The target is the Rap1a immunity protein domain-containing protein from Polynucleobacter: MITKSPLLLLLPLLIGTFASFNAWADLSIADYENKSKTQSTNTYLLGLSSGLNTANKALVNNKQVPLYCFPPYLKLSISDYREIIATGINEIADNPIKPNVDDILLKKLRKLYPCGYN

The starting antibody Fv, numbered sequentially along each chain, is: VH: EVQLVQSGAEVKKPGASVKVSCKASGYTFTDYLIHWVRQAPGQGLEWIGYIFPEYGYTTYRRKFQGRVTMTADTSTSTVYMELSSLRSEDTAVYYCARDRRPKEPSPGLAYWGQGTLVTVSS VL: DVQVTQSPSSLSASVGDRVTITCRSSQSLLFLRGKQLLSWYLHKPGKAPQLLIYEASKRASGVPDRFSGSGSGTDFTLTISSLQPEDFATYYCQQSVYPPHTFGQGTKVEIK

Backbone model:
């Protein structure tokens, strides 16, 4: 009798190949400014803004205080996000500790569009 | 067209609370922020905060945090501002006001209620 | 908080005079798309405030041509080109970039 055990475990575990995308969450000011207005920073800002807005909606749907509160019907363009980031970078020009661009954007959004302090 | 009509004058003792109403008409109530501004006798205008009527989200000036509560009733198009633990320095005329534009916090308060005098005296 | 400071605190003027009031902000009031989020109001006792100027230089609906606003960044000016009897009032600037949306302390324009 032929035994067959070919069914095993040849399903490739390529899962580890995606761990490196976590390093992309930390775009420095220097890298952002060096690549400003390129397609790669446009794609970064689309992802960042979409991710922040999605997290914000999830908080609202769970009846939690969102990270920031846009006025009704507000839609920000990529150009608007670039202006917000540029203003935030300028405000910390003399700070010896430089946060990443995502931190700058979130801090500015919370300052421009606060939800109150309840 | 656009009107903000406030409740009448109130006389309160220190430590009490007051709730001022602001009924809106002539526009889509949920599209605009409503701000509250006061003026104490002999003083300038002081911004208190604003409310998003659609979701009830609020932003208050720090000095009022913990004493002020703003709420909205979309079925009656009415905003309320409640101020608790009243002090004599809370004696003022309280105004509700609407932004010019619906999309973002407006650069100008184009429409104002008539004002509500709140007097706090022992 | 963003502070806005008006000058002068009061002034005396006659009908027909040119009046200038300044407002200085502790931070730039430049907002997205080149907007300067500084407003001017007229306030008389017993009445609600009236919006005169928005976005530093734009007249609100129904505001006479004698009212004009100018300035950018941190320094702003309201000018009344020829003062009229109905213009004796207290004037306020207000910034609306960052909550709290602070008012200046006011400038009282009195008849001479």
């Amino acid at each position: 009798m032929i035994t067959k055990s070919p069914l095993l475990l040849l399903l490739p575990l390529l899962i580890g190949t995606f761990a490196s995308f976590n390093a992309w969450a930390d775009l420095s000011i220097a890298d952002y400014e060096n690549k400003s207005k390129t397609q790669s920073t446009n794609t970064y800002l689309l992802g960042l803004s979409s991710g922040l807005n999605t997290a914000n909606k999830a908080l609202v749907n769970n009846k939690q205080v969102p990270l920031y509160c846009f006025p009704p019907y507000l839609k920000l363009s990529i150009s608007d996000y670039r202006e917000i980031i540029a203003t935030g970078i300028n405000e910390i020009a003399d700070n010896p500790i430089k946060p990443n661009v995502d931190d700058i954007l979130l801090k500015k959004l919370r300052k421009l569009y606060p939800c109150g302090y309840n | 067209e656009v009107q903000l009509v406030q409740s009448g004058a109130e006389v309160k003792k220190p430590g009490a609370s007051v709730k001022v109403s602001c009924k809106a008409s002539g526009y889509t109530f949920t599209d605009y922020l409503i701000h509250w501004v006061r003026q104490a006798p002999g003083q300038g205008l002081e911004w208190i905060g604003y409310i998003f009527p659609e979701y009830g989200y609020t932003t208050y000036r720090r000095k009022f945090q913990g004493r002020v509560t703003m709420t909205a009733d979309t079925s009656t198009s009415t905003v309320y501002m409640e101020l608790s633990s009243l002090r004599s320095e809370d004696t003022a005329v309280y105004y509700c006001a609407r932004d010019r534009r619906p999309k973002e916090p407006s650069p100008g308060l184009a429409y104002w209620g008539q004002g509500t005098l709140v007097t706090v005296s022992s | 908080d963003v502070q806005v400071t008006q000058s002068p605190s009061s002034l005396s003027a006659s009908v027909g005079d040119r009046v200038t009031i300044t407002c200085r902000s502790s931070q730039s009031l430049l907002f997205l798309r080149g907007k300067q989020l500084l407003s001017w109001y007229l306030h008389k006792p017993g009445k609600a405030p009236q919006l005169l100027i928005y976005e530093a230089s734009k007249r609100a609906s129904g505001v006479p041509d004698r009212f004009s606003g100018s300035g950018s960044g941190t320094d702003f000016t309201l000018t009344i080109s020829s003062l009229q009897p109905e213009d004796f009032a207290t004037y306020y600037c207000q910034q609306s970039v960052y909550p709290p949306h602070t008012f200046g302390q006011g400038t009282k324009v009195e008849i001479k």

Every structure and every verdict on binding here comes from computation, not from experiment.

We begin with light R33->Y. The arginine forms a salt bridge with target D80 and a backbone hydrogen bond to target E83. This candidate scores below the start, which remains our working design. The tyrosine cannot be placed reliably, but losing a positive charge beside two acidic residues is a plausible cause.

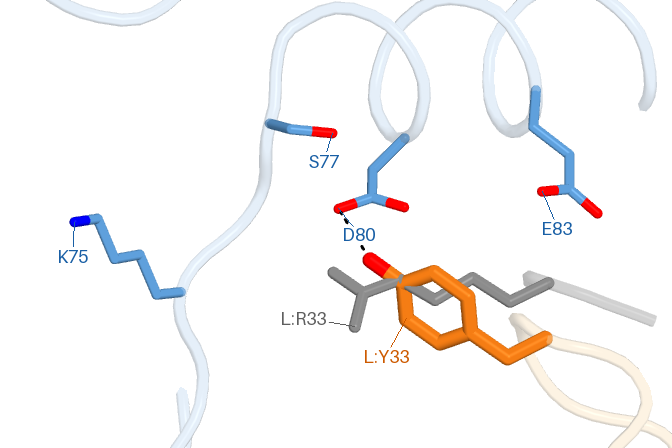
Light R33->Y, with the old side chain gray, the new one orange, and target K75, S77, D80 and E83 blue. These views use one predicted model apiece and draw its polar contacts as dashes; only those that persist from model to model count as bonds in the text.

Next is heavy Y55->S, in CDR-H2, where the tyrosine has no steady contact with the target. The candidate is predicted to bind far more tightly and becomes the working design. The pose shifts: serine rests against target P72, while heavy Y57 gains target P71, P72 and a hydrogen bond to the C69 backbone. Heavy P105 and light L32 let go of target P71 and I84, respectively. Perhaps the bulky ring was keeping the loop from settling.

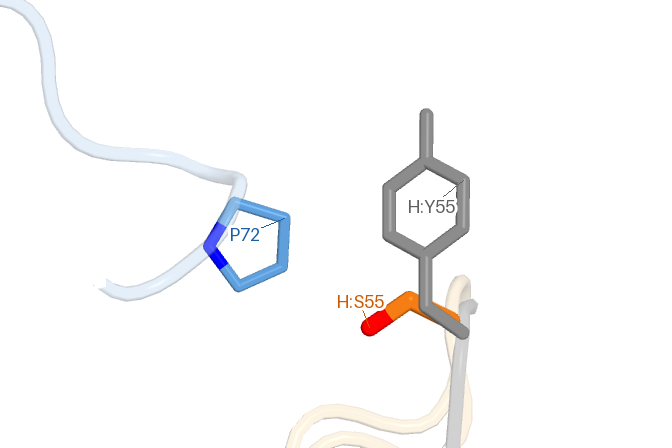
Heavy Y55->S beside target P72, with the old binder laid onto the new pose.

Now we pair heavy F52->Y with light K35->R. The phenylalanine lies against target P72 and Y73, and the lysine has no lasting partner. The pair is predicted to be harmless but no real help, so we leave it behind. Tyrosine touches the same residues and arginine stays free, as suits two conservative replacements.

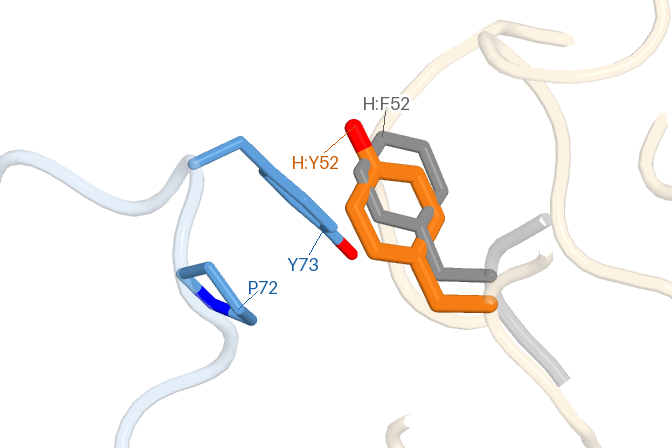
Heavy F52->Y with target P72 and Y73.

In CDR-L1, take light L32->H together with light G34->R. The leucine packs against target D80 and E83, and the glycine only grazes that glutamate. This candidate scores far below the working design. No dependable pose emerges, and the pair alone cannot tell us which replacement is responsible.

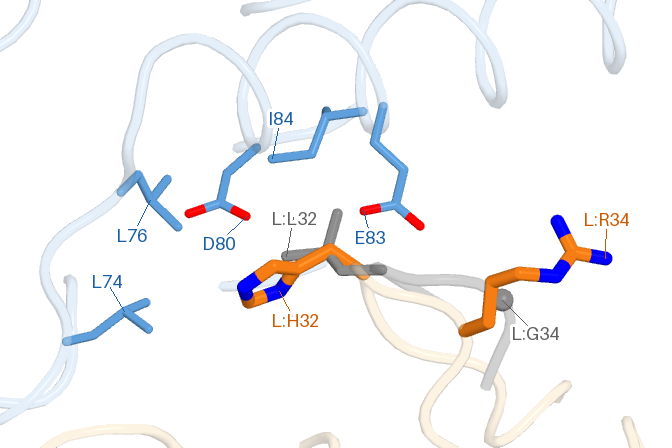
Light L32->H and G34->R among target L74, L76, D80, E83 and I84.

What about light L32->H alone, at that same contact with target D80 and E83? It is predicted to impair binding severely, again with an uncertain pose. So histidine is enough to do the damage, possibly because a rigid polar ring fits poorly in leucine's place.

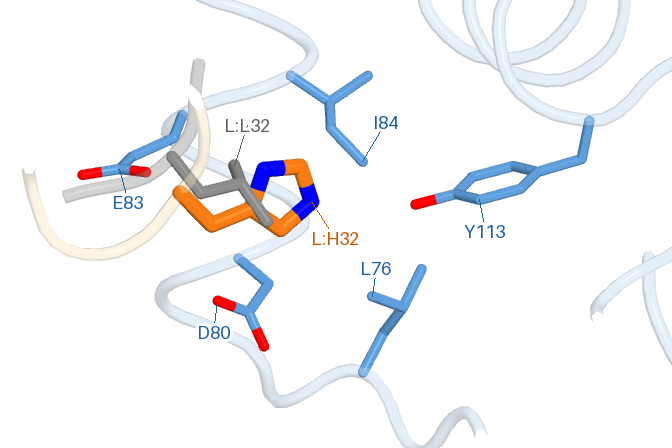
Light L32->H near target L76, D80, E83, I84 and Y113.

Light L32->R offers those two acidic target residues a positive charge. It is predicted to bind more weakly, so leucine stays. Yet arginine forms a salt bridge with target D80, touches L76 and hydrogen-bonds to Y113, while heavy R62 and light P99 pick up target N118. These gains do not explain the result, though confining a long charged side chain may cost more than they repay.

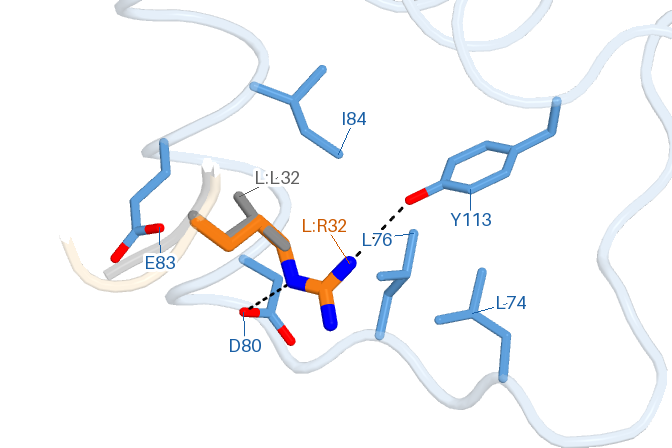
Light L32->R amid target residues including L76, D80, E83 and Y113.

Back in CDR-H2, heavy Y50->N replaces a tyrosine that hydrogen-bonds to target Y73. The replacement is predicted to improve binding and joins heavy S55 in the working design. Asparagine makes no steady target contact, so the reason is unclear; a smaller residue may give its neighbors room.

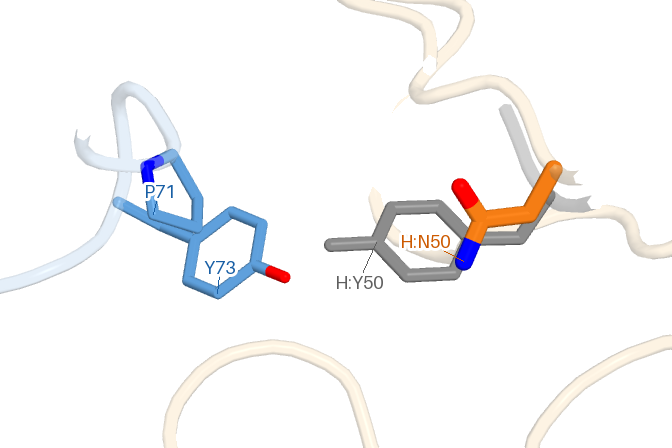
Heavy Y50->N with target P71 and Y73.

Consider heavy Y57->V. This tyrosine lies along target C69, F70, P71 and P72 and hydrogen-bonds to the C69 backbone. The candidate scores far below the working design. Valine holds none of those contacts, and others go too: heavy S55 with target P72, heavy Y60 with target Y117, and light Y98 with target E91. The long aromatic side chain seems to steady the wider interface.

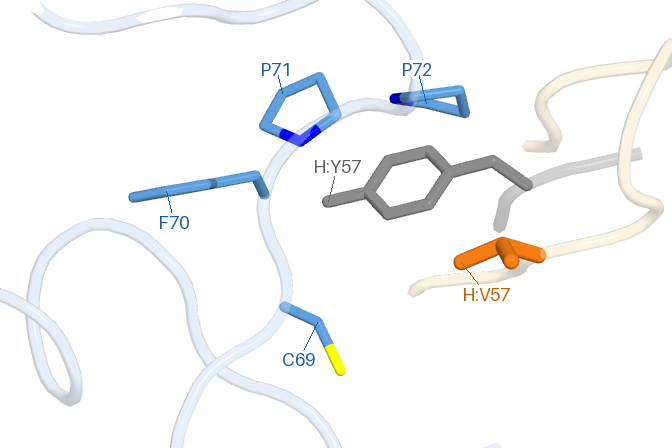
Heavy Y57->V alongside target C69, F70, P71 and P72.

In CDR-L3, light V97->F enlarges a residue that just brushes target L112. It is predicted to be very harmful. We have no trustworthy pose to inspect, but there may be too little space for a ring.

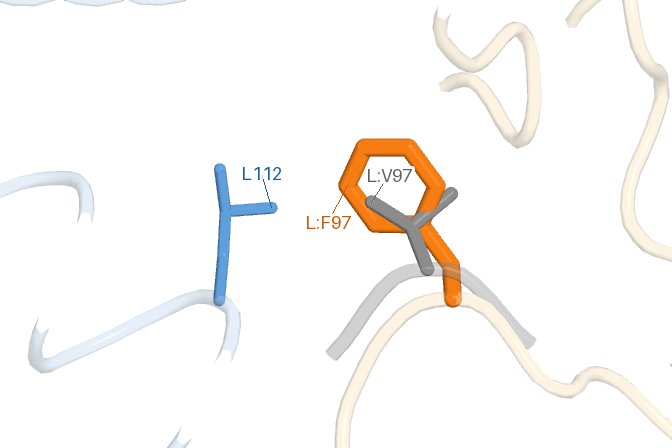
Light V97->F beside target L112.

Two positions along, light P99->I changes a proline that sits against target P114. This candidate is predicted to bind much more weakly. Isoleucine keeps that contact, but heavy F52 loses target P72, heavy Y57 its hydrogen bond to target C69, and heavy Y60 its packing against target Y117. Proline's rigidity may help align both chains on the target.

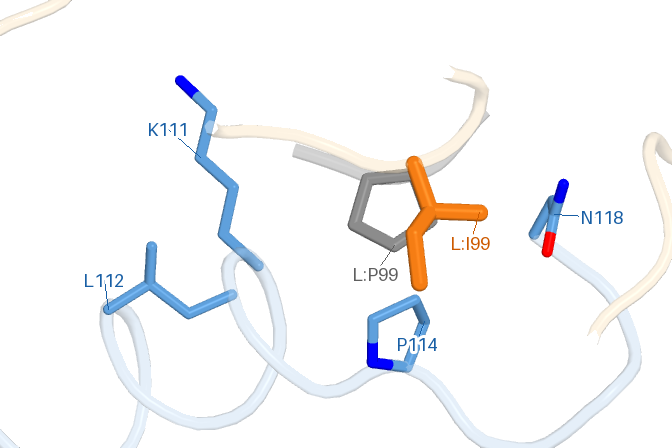
Light P99->I with target K111, L112, P114 and N118.

Light R33->E reverses the charge of the arginine paired with target D80. It scores far below the working design. The pose is unresolved, but repulsion from target D80 and E83 would fit, as would the milder setback with neutral tyrosine.

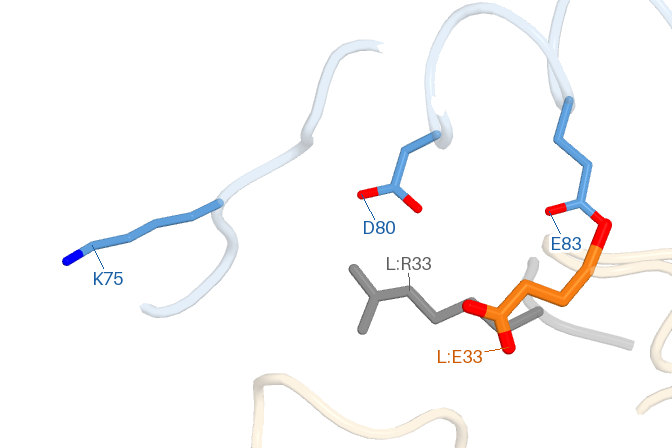
Light R33->E near target K75, D80 and E83.

Now we combine heavy Y57->F and light Y98->D. The heavy tyrosine hydrogen-bonds to the target C69 backbone; the light one hydrogen-bonds to target E91 and K108 and leans on K111 and L112. Together, the replacements are predicted to impair binding greatly, and they yield no convincing pose. Both hydroxyls and one ring are gone, which probably matters, but we cannot divide the blame.

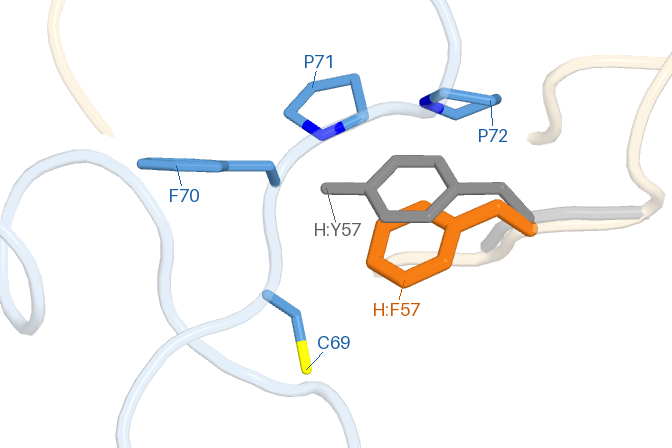
Heavy Y57->F by target C69 through P72, with the variant laid onto the earlier design's pose.

Light F31->L swaps the ring that meets target L112 for a smaller, branched side chain. The candidate is predicted to bind far more weakly. Without a reliable pose, we can only infer that this site needs a ring's size or flatness as well as hydrophobicity.

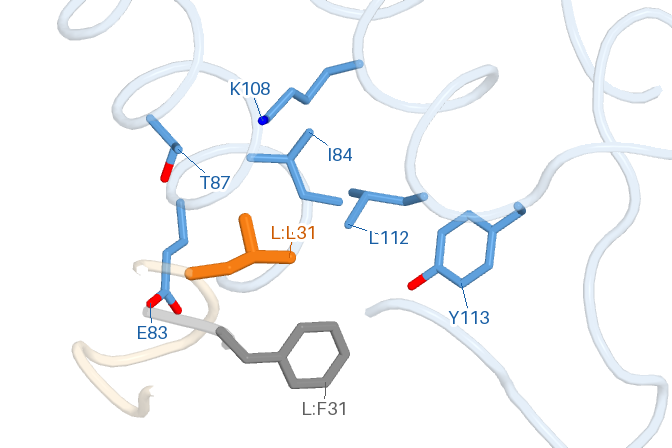
Light F31->L among target residues including I84, T87, L112 and Y113.

With light P99->F, we return to the proline on target P114. This replacement is predicted to be strongly harmful. Phenylalanine contacts target Y117 instead. As with isoleucine, a larger hydrophobic residue seems a poor substitute for proline's compact, constrained shape.

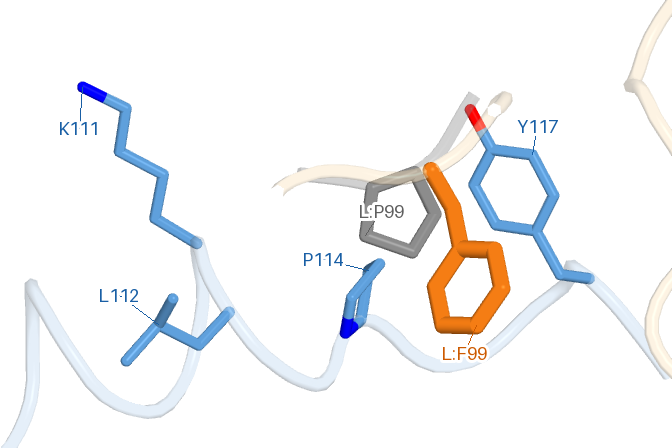
Light P99->F with target K111, L112, P114 and Y117.

Now take heavy L33->Y with light F31->Y. The leucine, in CDR-H1, scarcely reaches target Y73, and the phenylalanine rests on target L112. The candidate scores above the working design and takes its place. Light Y31 keeps target L112 and adds a hydrogen bond to Y113, while heavy Y33 only skims target P71 and P72. Elsewhere, heavy E54 gains packing and a hydrogen bond with target Y73, light P99 gains a backbone hydrogen bond to target N118, and heavy S55 loses target P72. The added polar contacts may explain the gain, but neither replacement can claim it alone.

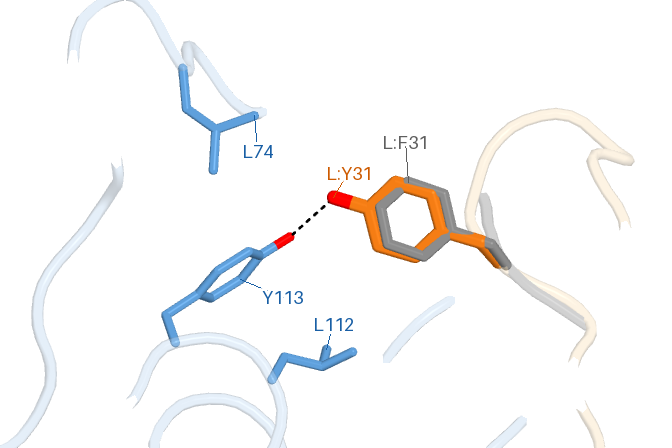
Light F31->Y with target L74, L112 and Y113.

That gives us the best design overall, which scores far above the start and has a confidently predicted interface. It carries heavy L33->Y, Y50->N and Y55->S, plus light F31->Y: VH: EVQLVQSGAEVKKPGASVKVSCKASGYTFTDYYIHWVRQAPGQGLEWIGNIFPESGYTTYRRKFQGRVTMTADTSTSTVYMELSSLRSEDTAVYYCARDRRPKEPSPGLAYWGQGTLVTVSS VL: DVQVTQSPSSLSASVGDRVTITCRSSQSLLYLRGKQLLSWYLHKPGKAPQLLIYEASKRASGVPDRFSGSGSGTDFTLTISSLQPEDFATYYCQQSVYPPHTFGQGTKVEIK

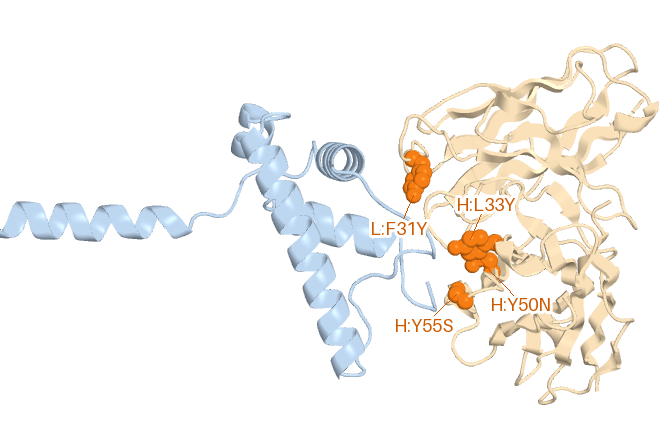
The whole final complex, with the target pale blue, the binder pale orange and side chains that differ from the start as orange spheres.

So what does this target want? Along its loop from C69 to Y73, the predictions favor aromatic residues at heavy 52 and 57, with smaller polar ones at heavy 50 and 55. Beside target D80 and E83, they favor leucine at light 32 and a positive arginine at light 33. Around target L112 and P114, they favor tyrosine at light 98, proline at light 99 and a ring at light 31, best seen as tyrosine in company with heavy Y33. Heavy framework residues, including Y60 and R62, also hold the target's G116 to N118 in the model, largely through backbone hydrogen bonds.

The predictions argue against shrinking heavy 57 or light 31, placing histidine or arginine at light 32, removing or reversing the charge at light 33, and adding bulk at light 97 or 99.